Client: The target is a 4'-phosphopantetheinyl transferase domain-containing protein from a Flavobacteriaceae bacterium.

Target sequence: MPLITKFKYENFKLYLWDIQESEKELKRDIFSKSLNERLLKVKSEEFRKGILSVNQLIRAAKIDINDIYYSTNGAPNLKSGKNISISHSKNFSGIAISKHKIGIDIESFRKKILNISPKFLNQREKHAKKKIDLLTFIWTAKESIYKAFKIPGISFSKQIQIYNIDNNKRKAYGQLEYKNQLNTYEIYYLKLGQNYITIAHEKID

Starting binder sequence: MYDFDDALANIDEHPPLLRDHVGGNYIVVFDLDDDEDVYAVRIQDPDGNVRDVVARDWDELERIIAAL

This is the structural model for those sequences.
């Protein structure tokens, strides 16, 4: 019902769920022993609704549940070899799928980001200080890149720069420096109310 | 309000506020409440040992990070 499917991207697919349902409603038509076991370990209703809405997205996207497996850090993988990234927040959950490296992050606006921002802003992003909207976008873009890259321990302030933000096209670029190599990502985003849905997709040359 | 154990177990799908290197440690910071100024910090030292700390306001969070 709250599935959002109007997105058309050339090199990836996005499935988005607007979480309005109760936990009982979100369980409808999805059943799995492994899902039930995962839910039993989760104390927070908000996190359980996120997990449930992701499973509704898997069903709606017609992704074979048996193709999905999880790394030790909780990151999803597809046995088919395509790349998948999943995110949920209080209001939304999303799945992004591509042949190439991809990450998704969903965040609401929060005043707390003002205090945290000096710890994740690159020196070339200082213009974003005190701008909750822009800070939220930059954070979601960096987290999306981090998830696409899949190597832990990245310093957001020192190793990732977001640049060339084009609000008309809802696109930007991100650059990650790792072991003297530069990794470039195309950033795509949606702003829905006070939420960013942000995707980092490996730049195809 | 987030439960800290839930946040850590779902870190990939529900990300933290901060990931950074400080003083040779890798830290991950979660907000535990959307409105209240309460944080949890996971600290991984260079040997891979992990400890978790709750900060009850921003100033305490800054002191925890500064001590690393």
């Amino acid at each position: 019902m709250p599935l959002i499917t109007k997105f058309k991207y050339e090199n990836f697919k996005l499935y988005l769920w607007d979480i309005q349902e109760s936990e009982k409603e979100l369980k409808r038509d999805i059943f799995s022993k492994s899902l039930n076991e995962r839910l039993l370990k989760v104390k927070s209703e908000e996190f359980r609704k996120g997990i449930l809405s992701v499973n509704q997205l898997i069903r709606a996207a017609k992704i074979d549940i048996n193709d999905i497996y999880y790394s030790t850090n909780g990151a999803p993988n597809l046995k088919s070899g395509k790349n998948i990234s999943i995110s949920h927040s209080k209001n939304f959950s999303g799945i992004a799928i591509s042949k190439h490296k991809i990450g998704i992050d969903i965040e609401s606006f929060r005043k707390k980001i003002l205090n945290i921002s000096p710890k994740f802003l690159n020196q070339r992003e200082k213009h974003a200080k005190k701008k909750i909207d822009l800070l939220t976008f930059i954070w979601t873009a960096k987290e999306s890149i981090y998830k696409a890259f899949k190597i832990p321990g990245i310093s957001f302030s020192k190793q990732i720069q977001i640049y060339n933000i084009d609000n008309n096209k809802r696109k930007a670029y991100g650059q990650l420096e790792y072991k003297n190599q530069l990794n470039t990502y195309e950033i795509y985003y949606l702003k829905l109310g006070q939420n960013y849905i942000t995707i980092a997709h490996e730049k195809i040359d | 309000m987030y439960d800290f154990d839930d946040a850590l177990a779902n870190i990939d799908e529900h990300p933290p506020l901060l990931r950074d290197h400080v003083g040779g440690n890798y830290i991950v910071v979660f907000d535990l409440d959307d409105d209240e100024d309460v944080y949890a910090v996971r600290i991984q030292d260079p040997d891979g040992n992990v400890r978790d700390v709750v900060a009850r306001d921003w100033d305490e969070l800054e002191r925890i990070i500064a001590a690393l």

Consultant: Every structure and binding effect I describe is predicted by computation rather than measured.

Client: Which way does p.Arg19Leu in the binder move binding?

Consultant: Downward, in the prediction. In the binder's first strand, Arg19 forms a salt bridge with target Glu143 and rests against target Tyr146 and Phe156. Leucine cannot pair with the acid, which may be why this design finds no reliable placement. The starting binder remains the baseline.

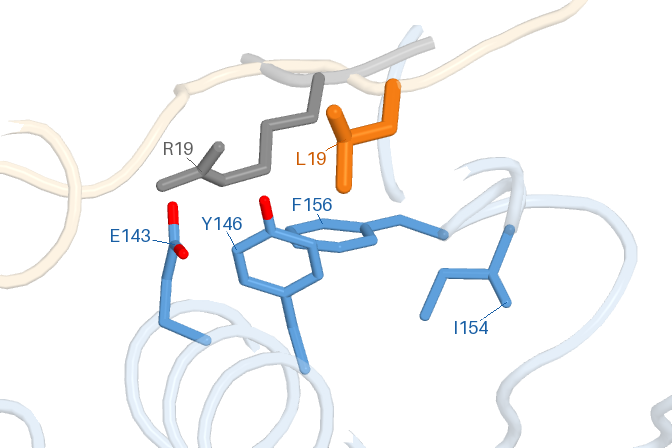
The p.Arg19Leu site near target Glu143, Tyr146 and Phe156, with the old side chain gray, the new one orange and target residues blue. Throughout, dashed lines are the polar contacts of just the one model drawn; the discussion ignores those that don't recur across predictions.

Client: Any binding penalty from p.Leu17Thr, p.Tyr39Phe and p.Ile65Val together?

Consultant: Yes, a predicted penalty. The original residues, in the first strand, third strand and second helix, lie against target Ile116, Lys112 and Lys119, respectively. Each replacement is smaller, perhaps loosening the fit, but the new arrangement is uncertain and no single mutation can be blamed.

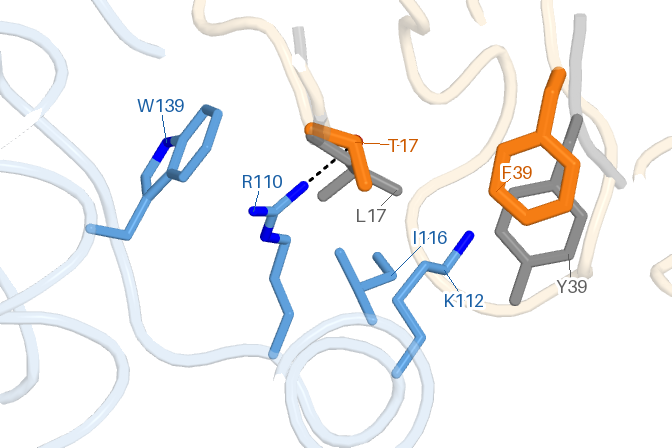
The p.Leu17Thr and p.Tyr39Phe sites with target Arg110, Lys112, Ile116 and Trp139.

Client: Does combining p.Pro15Arg, p.Pro16Leu and p.Arg63Glu improve binding?

Consultant: Yes, it is predicted to, and this becomes the baseline. The binder shifts. In its loop, Pro15 lay against target Asp105 and Glu143, whereas Arg15 just brushes target Arg110. Leu16 replaces a glancing proline, nestling against target Trp139 and hydrogen-bonding through its backbone to target Arg110. Helical position 63 makes no lasting contact either way. Leu16 looks useful, but the credit belongs to the set.

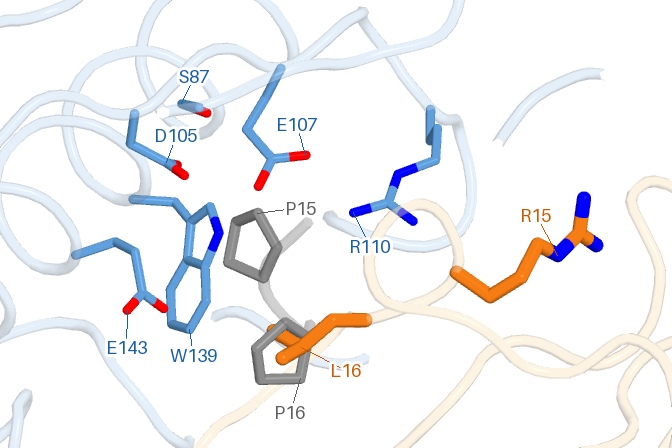
The p.Pro15Arg and p.Pro16Leu sites with target Asp105, Arg110, Trp139 and Glu143.

Client: Is p.Leu18Trp an upgrade or a downgrade?

Consultant: A predicted downgrade, so the baseline stays. In the first strand, Leu18 fits against target Ile116, Lys119 and Phe120. Tryptophan trades Phe120 for target Trp139, which binder Leu16 stops touching. The large ring may crowd this patch.

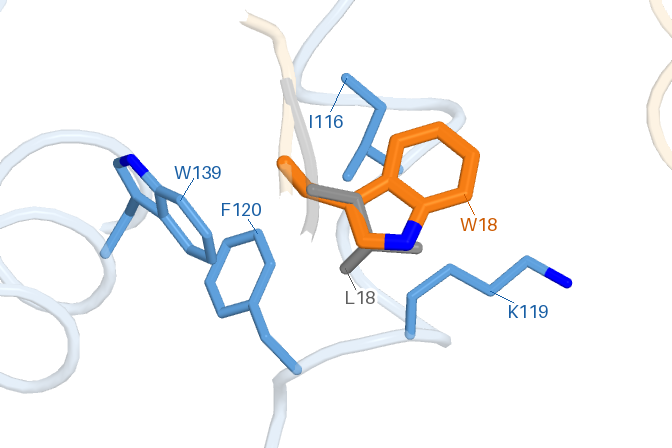
The p.Leu18Trp site with target Ile116, Lys119, Phe120 and Trp139.

Client: With p.His21Phe, would the complex be more or less stable?

Consultant: More stable, as modelled, and we carry it forward. Both rings at this first-strand position lie on target Gly153, and binder Leu18 now also reaches target Trp139. Glycine leaves its backbone exposed, and a less polar ring may cover it better.

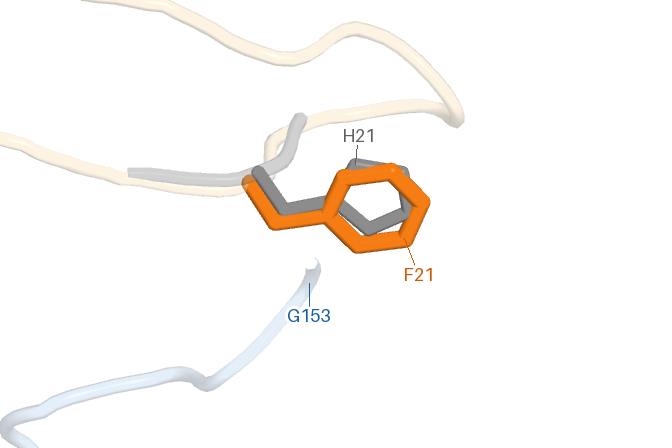
The p.His21Phe site with target Gly153.

Client: In which direction does p.His14Leu shift affinity?

Consultant: Predicted affinity drops sharply. From the binder's loop, His14 hydrogen-bonds to target Glu46 and His88 and touches target Phe47 and Ser89. Leucine's side chain cannot make those bonds, a plausible reason why no dependable binding arrangement emerges.

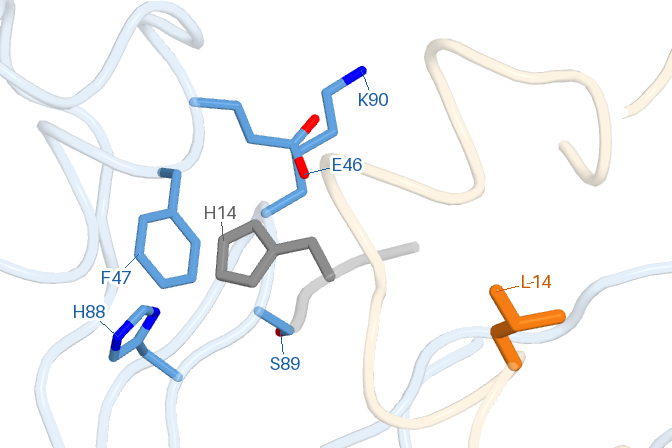
The p.His14Leu variant laid onto the earlier design's pose, with target Glu46, Phe47, His88 and Ser89.

Client: Which way does binding go with p.Asp20Ser, p.Phe21Ser and p.Tyr26Gln?

Consultant: Far downward, by prediction. Position 20 is marginal before and after, and Ser21 still meets target Gly153. In the second strand, Tyr26 covered target Pro152 and Gly153, which glutamine only skims. Removing two aromatic rings probably leaves this target loop poorly covered, though their effects cannot be separated.

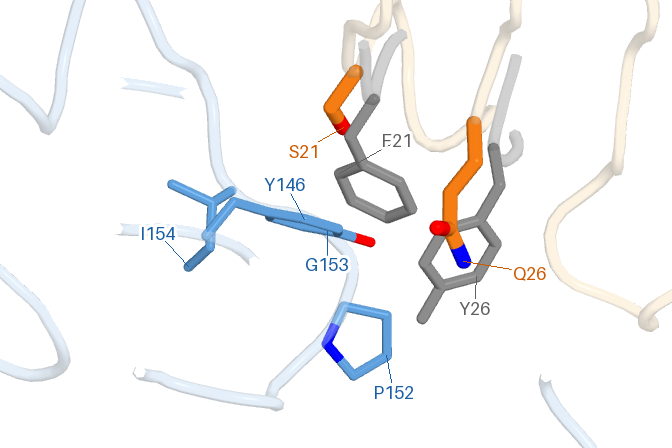
The p.Phe21Ser and p.Tyr26Gln sites with target Tyr146, Pro152 and Gly153.

Client: Any penalty from p.Arg19Leu on the current baseline?

Consultant: Yes, a large predicted one. Arg19 still pairs with target Glu143 and leans on target Tyr146, and the leucine design again has no trustworthy placement. A long, positive side chain seems to matter in both backgrounds.

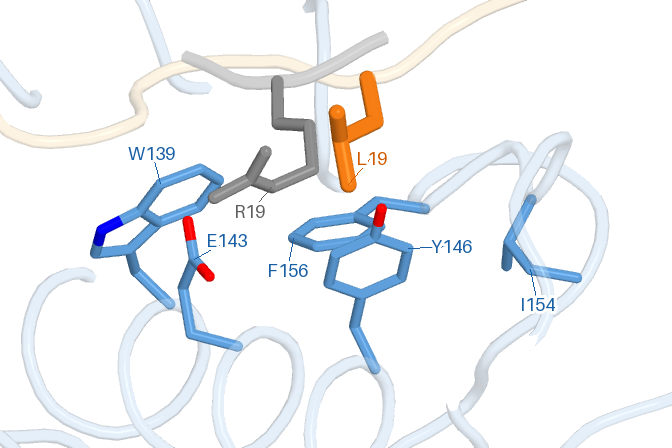
The p.Arg19Leu site with target Trp139, Glu143, Tyr146 and Phe156.

Client: Do p.Asn10Thr, p.His14Tyr and p.Asp20Leu together improve binding?

Consultant: No, predicted binding is much worse. In the first helix, Thr10 keeps asparagine's contact with target Lys43. Tyr14 retains a hydrogen bond to target His88 and adds others, but loses the one to target Glu46. Leu20 settles against target Lys119, which aspartate only grazed. These contacts do not clearly explain so large a loss.

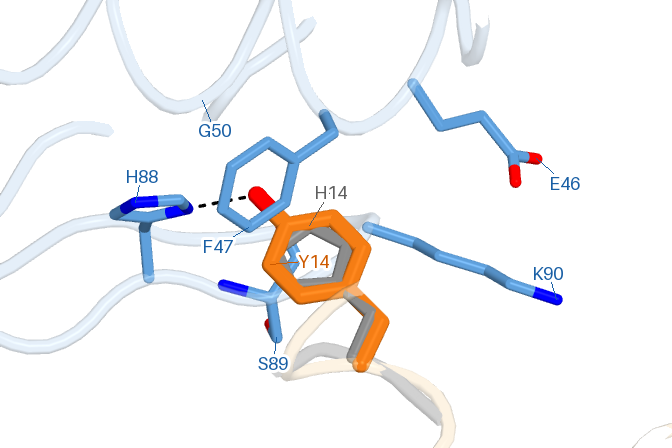
The p.His14Tyr site with target Glu46, Phe47, His88, Ser89 and Lys90.

Client: Is p.Leu18Trp an upgrade or a downgrade now that Phe21 is in the binder?

Consultant: A steep downgrade, as computed. Leucine already reaches target Trp139 here, so tryptophan gives up target Phe120 without finding a new partner. Binder Glu13 and His14 also leave target Phe47, suggesting that the bulk disturbs the wider fit.

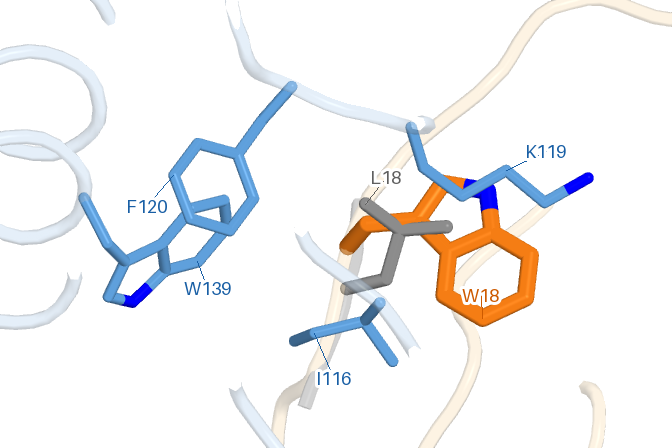
The p.Leu18Trp site beside target Ile116, Lys119, Phe120 and Trp139.

Client: Would p.Asp12Tyr make the complex more or less stable?

Consultant: Much more stable, in the prediction, making this the baseline. Yet Tyr12, in the first helix, only grazes target Phe47, where aspartate sat against it. Binder Glu13 gains contact with target Val42 and Lys43, including a hydrogen bond to the Lys43 backbone, while binder His14 leaves target Glu46 and Phe47. The benefit may be indirect, through reseating these neighbors.

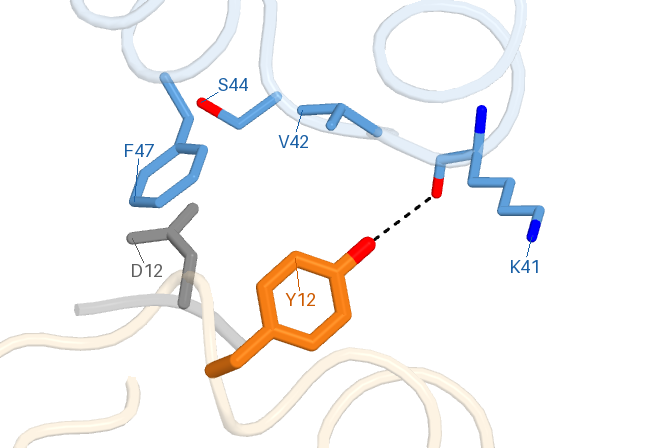
The p.Asp12Tyr site with target Lys41, Val42, Ser44 and Phe47.

Client: Where does p.Leu17Phe take affinity?

Consultant: Downward; it is expected to drop. Phenylalanine keeps leucine's contacts with target Lys112 and Ile116 and adds target Arg110. However, binder Leu16 loses target Trp139, and binder Arg19 loses its backbone hydrogen bond with target Phe156. The ring may nudge the strand out of place.

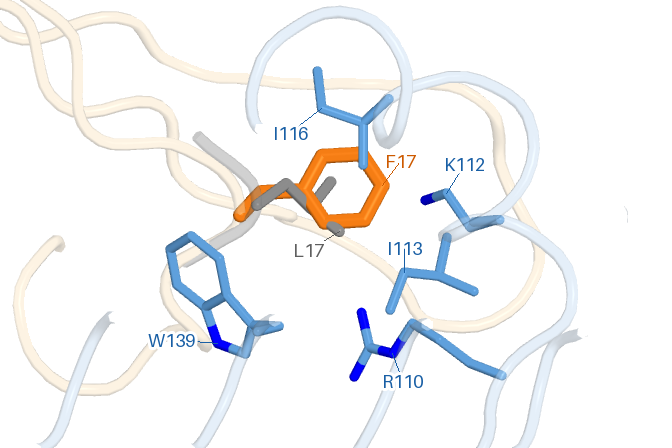
The p.Leu17Phe site with target Arg110, Lys112, Ile116 and Trp139.

Client: Which way does binding move with p.Glu36Thr?

Consultant: It is predicted to deteriorate. This loop position hydrogen-bonds through its backbone to target Lys112 either way, so the contacts offer no explanation. Losing negative charge near that lysine is one possibility.

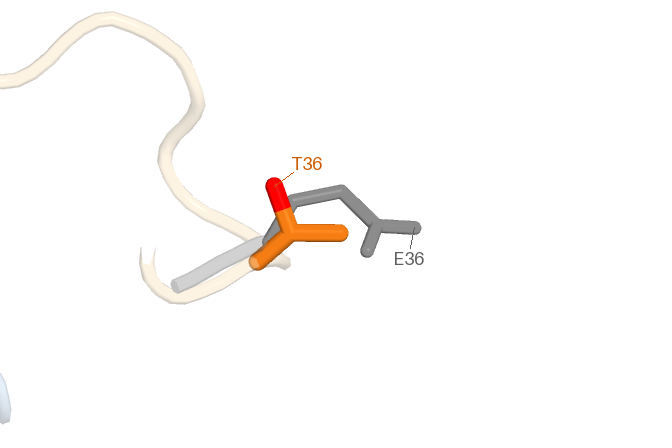
The p.Glu36Thr site, with no target residue close enough to be drawn.

Client: Any penalty from p.Glu13Gln, p.Leu32Gln and p.Glu62Met together?

Consultant: Yes, a heavy one, as modelled. In the first helix, Gln13 keeps glutamate's hydrogen bond to the target Lys43 backbone but loses the one to target Ser44. Loop position 32 gives up a faint touch on target Lys112. In the second helix, Met62 meets target Lys119 without glutamate's salt bridge. Removing two acids facing lysines may be costly, though neither is tested alone here.

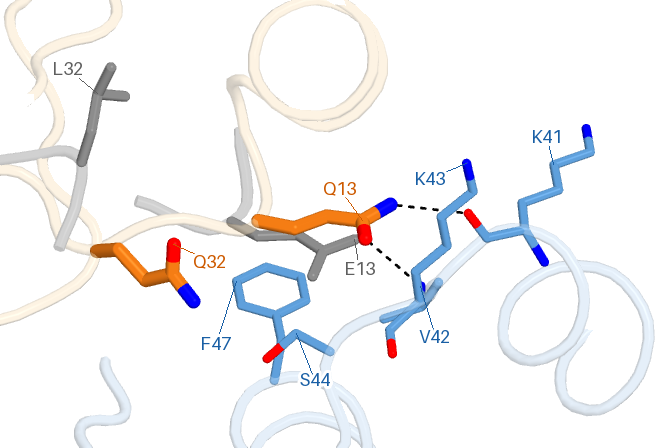
The p.Glu13Gln and p.Leu32Gln sites with target Val42, Lys43, Ser44 and Phe47.

Client: Does the combination of p.Glu13Gln, p.Leu17Asp and p.Leu18Trp improve binding?

Consultant: No, it makes predicted binding far worse, and the binder's position becomes uncertain. Glu13 loses its charge, an acid replaces the leucine beside hydrophobic target Ile116, and the bulky tryptophan returns at position 18. Any of these could contribute.

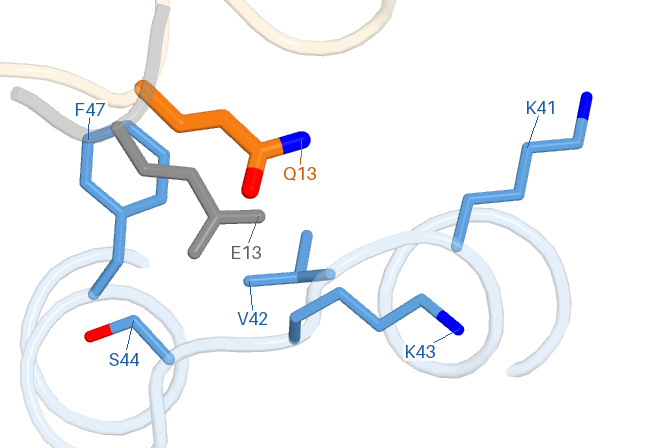
The p.Glu13Gln site with target Val42, Lys43, Ser44 and Phe47.

Client: Is p.Glu13Pro an upgrade or a downgrade?

Consultant: A major predicted downgrade. Proline keeps only the contact with target Phe47, giving up target Val42 and the hydrogen bonds to the target's backbone at Lys43 and Ser44. Binder Arg15 also loses target Ser108 and Arg110. Proline lacks glutamate's reach and polar tip, and may distort the helix.

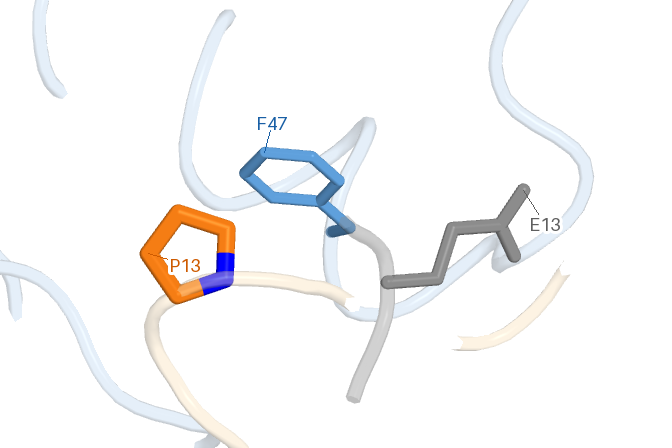
The p.Glu13Pro site with target Phe47, the old binder laid onto the new pose.

Client: Which design is best overall?

Consultant: The one carrying p.Asp12Tyr, p.Pro15Arg, p.Pro16Leu, p.His21Phe and p.Arg63Glu. It is predicted to bind far better than the start, with a confidently modelled interface.

Final binder sequence: MYDFDDALANIYEHRLLLRDFVGGNYIVVFDLDDDEDVYAVRIQDPDGNVRDVVARDWDELEEIIAAL

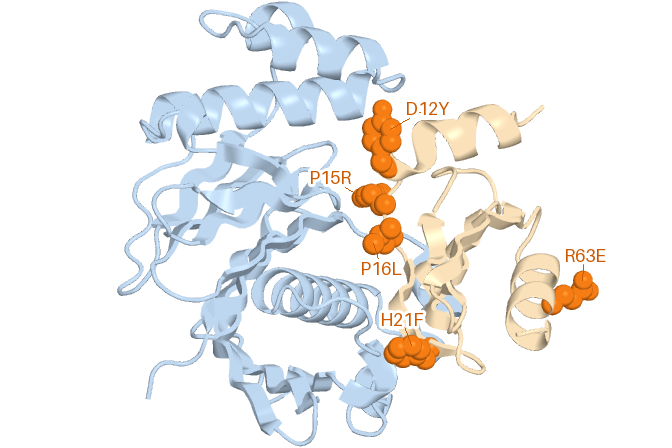
The whole final complex, target pale blue and binder pale orange, with side chains that differ from the start as orange spheres.

Client: What does this target want from a binder?

Consultant: The predictions favor leucines at binder positions 16 to 18, against target Trp139, Ile116 and Phe120, followed by Arg19 pairing with target Glu143. They favor aromatic Phe21 and Tyr26 over target Gly153, and tyrosine at position 12, probably for its effect on its neighbors.

The best design also meets the target's positive side chains with acids: Asp6 at Lys43, Asp31 at Arg110 and Lys112, and Glu62 at Lys119. Binder Glu13 hydrogen-bonds to the target's backbone at Lys43 and Ser44, while binder Arg15 pairs with target Glu107.

The predictions argue against bulky rings at binder positions 17 and 18, leucine at 19, proline at 13 and threonine at 36. Leucine at 14 also fares badly, though it is tried only before Tyr12 arrives. Keeping the existing fit and charge pairs appears to matter more than adding contacts.